The target is a Hint domain-containing protein from Defluviimonas.

Target sequence: MPSFTPGTFIATPTGERAIEDMRPGDRVITRDRGVQEVKWAGRRRFNHTELASAEHLGPVLISKGSLGNGLPERDMMVSPNHRLLVPGDRTVLKLEQHEALVAAKHLINSRTIRRVDALGGAYVHVVCSQGTMMMANGCWSESFQPADNNPNGLGNAQRNEVLEIFPELAAKAARRPGTFPSPTPRRGPQFLN

Starting minibinder: EKLTPKEDRNVYRTIAKWYLRNYPGINRAEARRRVREAGGDEELFEKVWRGVKRERRRRARAQ

Predicted structure:
Amino acid sequence: MPSFTPGTFIATPTGERAIEDMRPGDRVITRDRGVQEVKWAGRRRFNHTELASAEHLGPVLISKGSLGNGLPERDMMVSPNHRLLVPGDRTVLKLEQHEALVAAKHLINSRTIRRVDALGGAYVHVVCSQGTMMMANGCWSESFQPADNNPNGLGNAQRNEVLEIFPELAAKAARRPGTFPSPTPRRGPQFLN
Amino acid sequence: EKLTPKEDRNVYRTIAKWYLRNYPGINRAEARRRVREAGGDEELFEKVWRGVKRERRRRARAQ
């Protein structure tokens, strides 16, 4: 699950919503898993001193439009290991070979995508029913599920970053399945799962 | 729990808008494959896709 700063808008079946307003029970659009339900939402504030002692957690600014095609639709600040889907050449006819998940720190170009010297801030994180991609400011972004043992989900760096920012999620990941609800995918004519 | 028909259309509009924005020359059969693999309604997706494409052409002309 990506750690975003407040003011990031997430695509839902009823429209875009600010991530800081999302609550358990809310629904999000995913790229590959249908509509998913938010199971947990958390927020953690950082002051400048805390970020200075944990420099590796300092946010990366991705300016509006900096990824091409008018994306992201708004300025977006994310944790450095947060991965976004970067579309390939616009002329391609096949998708799988021309899309890449790229960590925000690897997108830095020192002009429109850069580390910022924040005097303070907050990270917001939501956990969905399955590891997947949700749309943040028009960009597909990777998500985290603590109980998900899927090796094709978050890598070690992304998982470690999320758990460093939100250590309470490590306790939930260690819980038996009965204490951290696992959603059941729904099937039918609507796009759910 | 269950999505309304309007909500289903909004989901497919969001997905279609992303494809058409990033890959305007894409064969929509590729986009439909992902809908099919997720167990979705391919015919509704196709209808929504045509609508989004029409809207994008109008917006481009209006400048």
């Amino acid at each position: 699950m990506p750690s975003f700063t407040p003011g990031t808008f997430i695509a839902t079946p009823t429209g875009e919503r600010a991530i800081e307003d999302m609550r358990p029970g809310d629904r999000v659009i995913t790229r590959d898993r249908g509509v998913q339900e938010v199971k947990w939402a958390g927020r953690r504030r950082f002051n400048h001193t805390e970020l200075a002692s944990a420099e590796h957690l300092g946010p990366v600014l991705i300016s509006k439009g900096s990824l091409g095609n008018g994306l992201p639709e708004r300025d977006m600040m994310v944790s450095p290991n947060h991965r976004l889907l970067v579309p390939g050449d616009r002329t391609v006819l096949k998708l799988e070979q021309h899309e890449a998940l790229v960590a925000a720190k690897h997108l830095i170009n020192s002009r429109t995508i850069r580390r910022v010297d924040a005097l303070g801030g907050a990270y917001v994180h939501v956990v969905c029913s399955q590891g997947t991609m949700m749309m943040a400011n028009g960009c597909w972004s990777e998500s985290f599920q603590p109980a998900d043992n899927n090796p094709n989900g978050l890598g070690n760096a992304q998982r470690n970053e999320v758990l460093e920012i939100f250590p309470e999620l490590a306790a939930k990941a260690a819980r038996r399945p009965g204490t951290f609800p696992s959603p059941t995918p729904r099937r039918g004519p609507q796009f759910l799962n | 729990e269950k999505l309304t028909p309007k909500e289903d259309r909004n989901v497919y509009r969001t997905i279609a808008k992303w494809y058409l924005r990033n890959y305007p020359g894409i064969n929509r059969a590729e986009a439909r494959r992902r809908v099919r693999e997720a167990g979705g309604d391919e015919e509704l997706f196709e209808k929504v896709w045509r609508g989004v494409k029409r809207e994008r052409r109008r917006r481009a002309r209006a400048q």

Nothing here was measured in an experiment; every structure and every effect on binding is a computational prediction.

## Trial 1: E7Q and A31L

The swaps E7Q and A31L together improved predicted binding. In the binder's first helix, Q7 rested against target P13 and T14, just as the glutamate had. In the second helix, A31 had made no lasting contact, while the longer leucine grazed target F191. Elsewhere, binder Y23 settled against target G88, and binder R34 lost its salt bridge to target E99. A little extra hydrophobic contact may have helped, but neither swap could be credited alone. Both were kept, and this design became the incumbent.

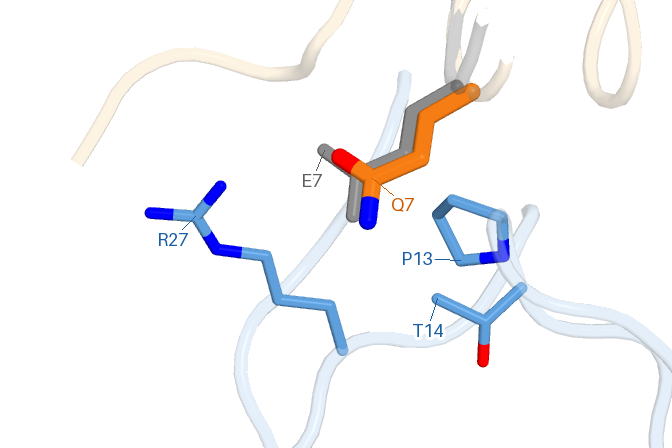
E7Q beside target P13, T14 and R27, with the old side chain in gray, the new one in orange and the target's residues in blue. Each close-up shows one of several predicted models, with close polar atoms joined by dashes; only those that persist from model to model count as bonds in the text.

## Trial 2: L31F

With L31F, the binder was predicted to bind worse. The leucine's light touch on target F191 gave way to a phenylalanine lying against target L95. Both arrangements were hydrophobic, and the contacts did not explain the loss, though the rigid ring may have fitted less comfortably. L31 stayed.

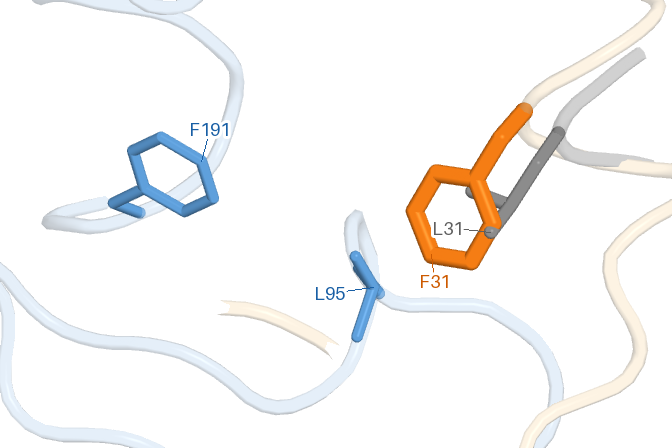
L31F with target L95 and F191.

## Trial 3: W18I

W18I was expected to reduce affinity sharply. The tryptophan, in the first helix, had spread across target R31, L85, P87, M135 and W140, a largely hydrophobic patch. With isoleucine, the binder could no longer be placed reliably on the target. Isoleucine is hydrophobic too, but it probably could not cover the surface that the broad, flat indole had. The incumbent kept W18.

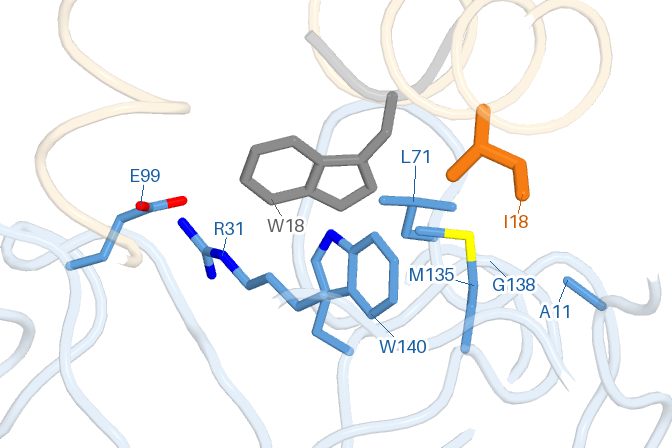
W18I among target residues including R31, M135 and W140.

## Trial 4: Q7R and E30Q

The pair Q7R and E30Q underperformed badly in silico. Q7 had lain against target P13 and T14, whereas the arginine found no consistent partner. In the second helix, E30 had sat near the like charge of target E96; glutamine removed that repulsion but made no lasting contact.

The binder also moved, losing its Y19 contact with target L95 and the backbone hydrogen bonds from its E1 to target R27 and its R21 to target R90. Bringing a positive charge near target R27 may have been costly, but the two swaps could not be separated. Neither was kept.

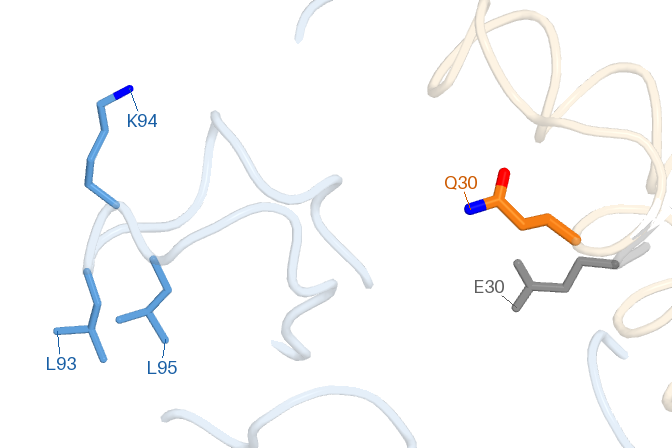
E30Q near target L93, K94 and L95.

## Trial 5: E30R

Predicted binding was reduced by E30R. Reversing the charge beside target E96 might have produced a salt bridge, but the arginine lay against target N193 instead. Meanwhile, binder Y19 left target L95, binder Y23 left target G88, and binder R21 lost its backbone hydrogen bond to target R90. Those losses probably outweighed any relief from repulsion, and E30 remained.

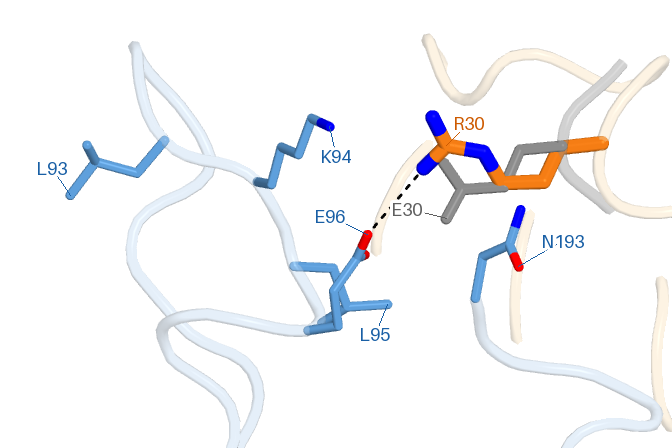
E30R with target L95, E96, N193 and their neighbors.

## Trial 6: E1M

E1M was expected to enhance affinity. At the binder's N-terminus, the glutamate had offered a backbone hydrogen bond to target R27. Methionine lay along target R27, V35, Q36 and E37, a surface that plausibly suited a flexible, nonpolar side chain better than an acid.

The binder settled into a new position. Its K2 took over the backbone bond to target R27, its R34 regained the salt bridge to target E99, and its A38 met target R31. In exchange, binder Y19, R21 and Y23 gave up contacts with target L95, R90 and P87, respectively. The gain may therefore have come partly from this reseating. The M1 design became the incumbent.

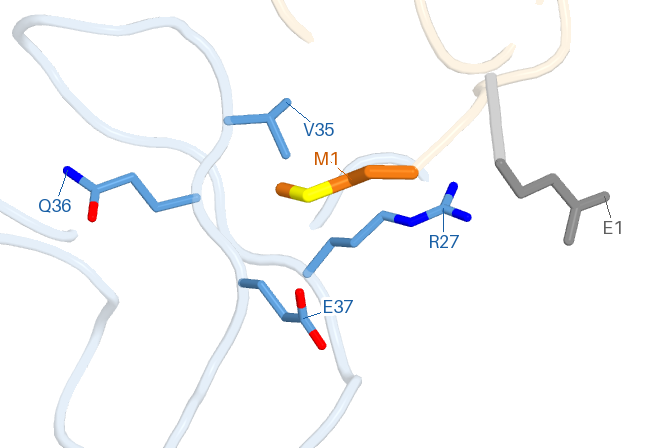
E1M alongside target R27, V35, Q36 and E37.

## Trial 7: N10V and Y12D

Combining N10V with Y12D, both in the first helix, gave a design far inferior by the score. N10 had hydrogen-bonded to the backbone of target T12 and P13; valine still touched P13, but its side chain cannot form such bonds. Y12 had brushed target G34, and aspartate made no persistent contact. A new contact between binder L3 and target V35 did not compensate. The lost hydrogen bonds were a plausible cause, although Y12D may have contributed. Both swaps were discarded.

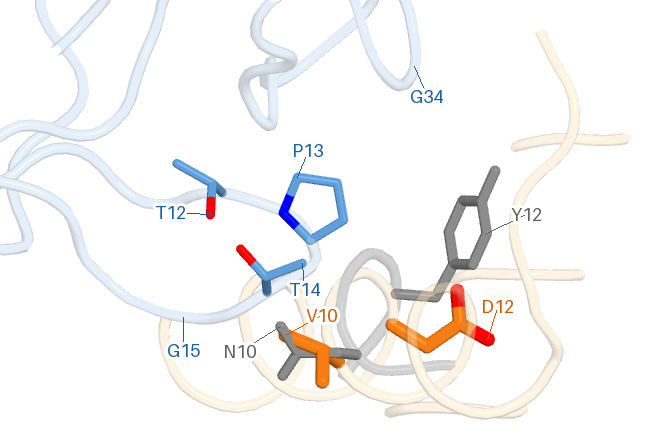
N10V and Y12D near target T12, P13, T14 and G34.

## Trial 8: Y19K

The Y19K variant was predicted to bind worse. This first-helix tyrosine had only skimmed target R31, and lysine made no stable contact at all. Binder A38 also lost touch with that arginine. The ring may have supported the local packing, and a positive charge could have been unwelcome so near target R31. Y19 was retained.

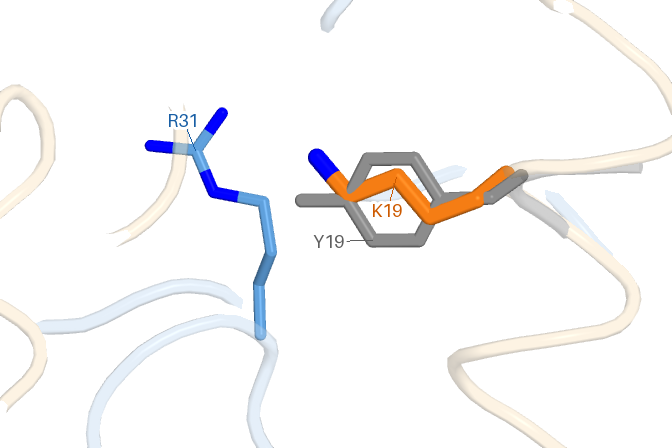
Y19K beside target R31.

## Trial 9: L3K

L3K caused a large drop in predicted binding. In the N-terminal loop, leucine had nestled against target P13 and R27, while lysine only grazed target R27 and V35. The binder shifted, and its W18, Y19 and Y23 formed new hydrogen bonds to target G138, E99 and V86, respectively. However, binder Q7, N10 and V11 lost contacts along the target's T12 to T14 stretch. The leucine seemed to hold this end of the interface in place, and it stayed.

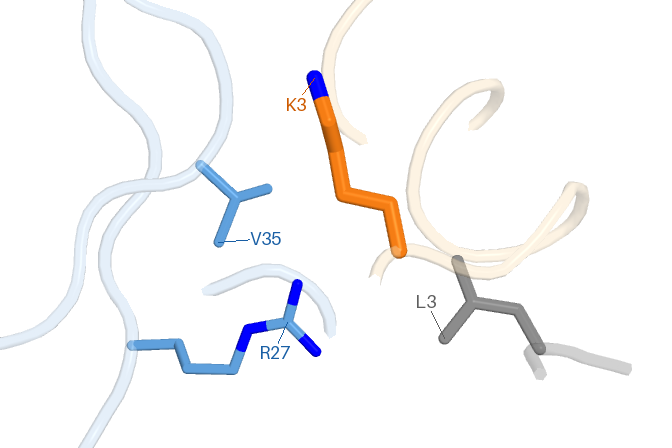
L3K near target R27 and V35, with the old binder laid onto the new pose.

## Trial 10: Q7R and V11L

Predicted binding fell steeply with Q7R and V11L, and no trustworthy arrangement of the complex emerged. Q7 had rested on target P13 and T14, and V11, a helical turn away, had fitted among target P13, I29, G34 and V35. Leucine may have crowded that site, or arginine may have been repelled by target R27. Q7R had now appeared in two heavy losses, but never alone, so its share was uncertain. The incumbent stood.

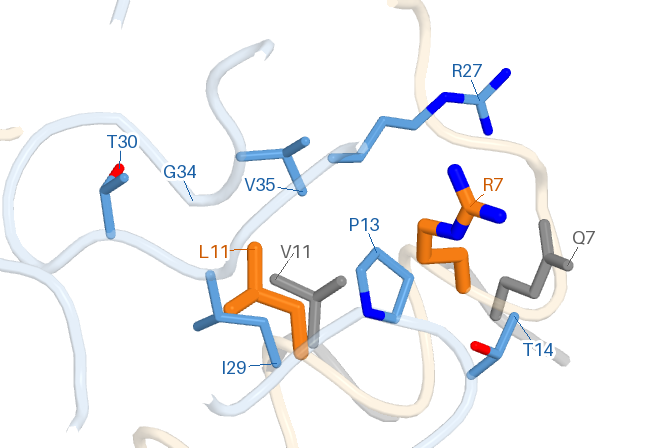
V11L and Q7R near target P13, T14, R27, I29 and V35, with the variant laid onto the earlier design's pose.

## Trial 11: L3F

L3F was markedly inferior by the score. The leucine had sat against target P13 and R27, and with phenylalanine the model found no convincing way to dock the binder. Since a charged chain and an aromatic ring had both fared poorly, the position appeared to need leucine's size and shape as well as its hydrophobicity. L3 was kept.

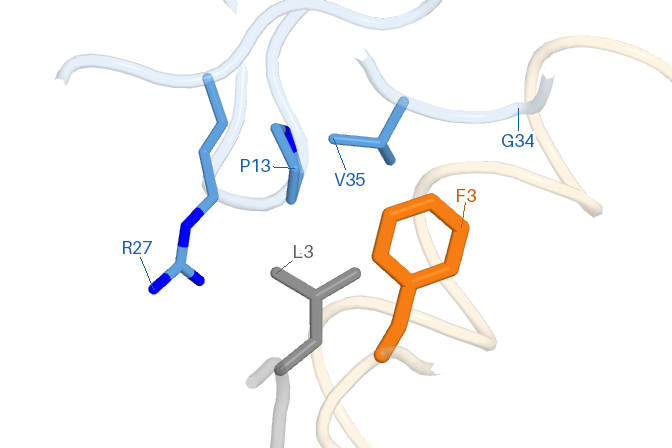
L3F with target P13, R27, G34 and V35, the variant laid onto the earlier design's pose.

## Trial 12: Y19I

With Y19I, the design underperformed by a wide margin in silico. Isoleucine lost the tyrosine's slight contact with target R31, and the binder changed position. Its Y23 hydrogen bond and R34 salt bridge to target E99 both disappeared, as did its A38 contact with target R31. Together with Y19K, this suggested that the tyrosine mattered more for supporting neighboring interactions than for its own contact. It was left in place.

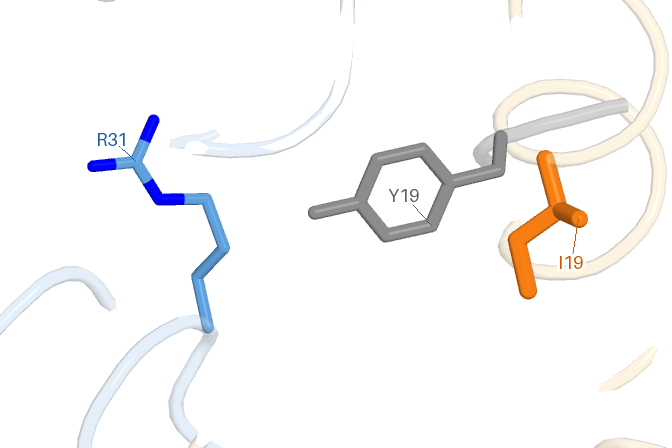
Y19I beside target R31.

## Trial 13: I15V and A38E

I15V with A38E was predicted to bind much worse, leaving the binder's placement unresolved. In the first helix, I15 had pressed against target I29 and W140, and the shorter valine may have left a gap. In the second, A38 had sat close to target R31. Glutamate could in principle pair with that arginine, but may have lacked room or been repelled by target E99. Either swap could have been responsible, and both were dropped.

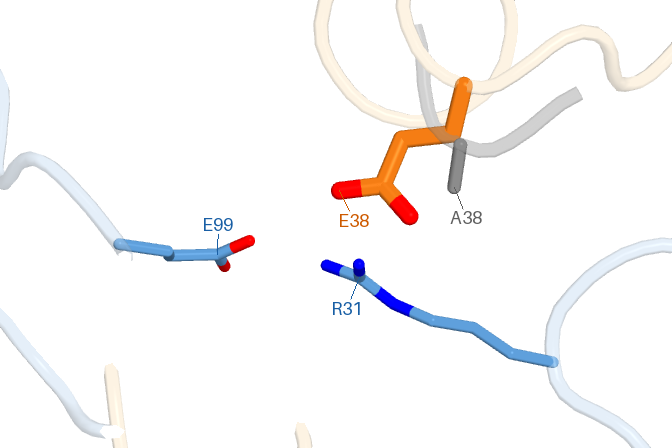
A38E near target R31 and E99, with the variant laid onto the earlier design's pose.

## Trial 14: Q7E

Q7E, which restored the starting residue, outperformed the incumbent in silico. Glutamate kept the glutamine's contacts with target P13 and T14 and added a salt bridge to target R27, while binder K2 lost its backbone bond to that arginine. The charge pair was the likely source of the gain. It had been absent from the starting design, so the reseating that followed E1M may have brought it within reach. This design became the incumbent.

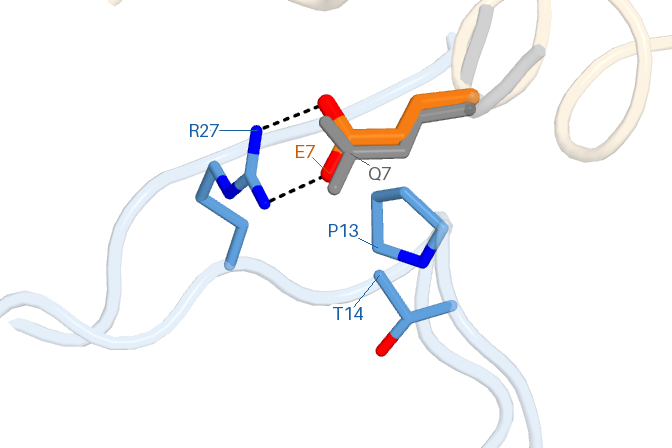
Q7E with target P13, T14 and R27.

## Trial 15: E7N

E7N was expected to reduce affinity severely. Glutamate had touched target P13 and T14 and paired with target R27; with asparagine, no dependable binding mode was found. Neutral glutamine had been tolerated, so lost charge was unlikely to be the whole explanation. Asparagine's shorter reach and weaker preference for helices may also have counted. E7 stayed.

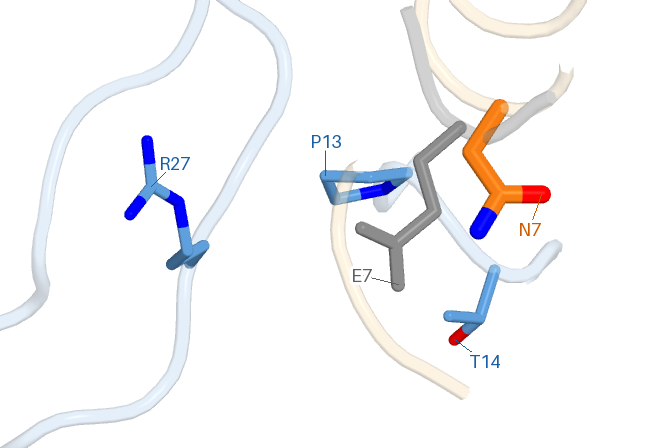
E7N with target P13, T14 and R27.

## The final design

The best design was the one from trial 14. It differed from the start only by E1M and A31L, yet was predicted to bind far better, with a confidently modelled interface.

Final sequence: MKLTPKEDRNVYRTIAKWYLRNYPGINRAELRRRVREAGGDEELFEKVWRGVKRERRRRARAQ

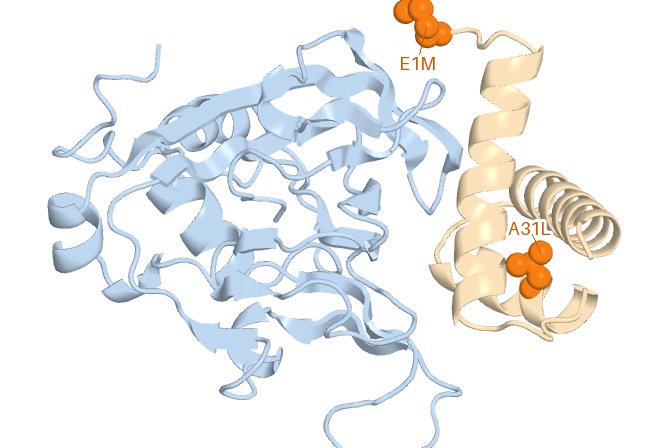
The final complex, with the target in pale blue, the binder in pale orange and the side chains that differ from the start as orange spheres.

The predictions favored a first helix that laid hydrophobic side chains along the target: V11 on target P13 and I29, T14 and I15 around target I29, and above all the broad ring of W18 on target L85, P87, M135 and W140. Near target P13 and R27, they favored methionine at binder position 1, leucine at 3 and glutamate at 7, with N10 bonding to the target's backbone.

Polar contacts completed the modelled interface, with binder R21 paired with target E73, binder N22 bonded to target N69, and binder Y23 and R34 holding target E99. Tyrosine was preferred at binder position 19 and leucine over phenylalanine at 31, although neither kept a steady target contact in the final model.

The predictions argued against shrinking binder W18, putting lysine or phenylalanine at position 3, shortening position 7 to asparagine, replacing Y19 with lysine or isoleucine, or reversing the charge of E30. Arginine at 7 and the swaps at 10, 11, 12, 15 and 38 were disfavored only in pairs, so their individual costs remained uncertain.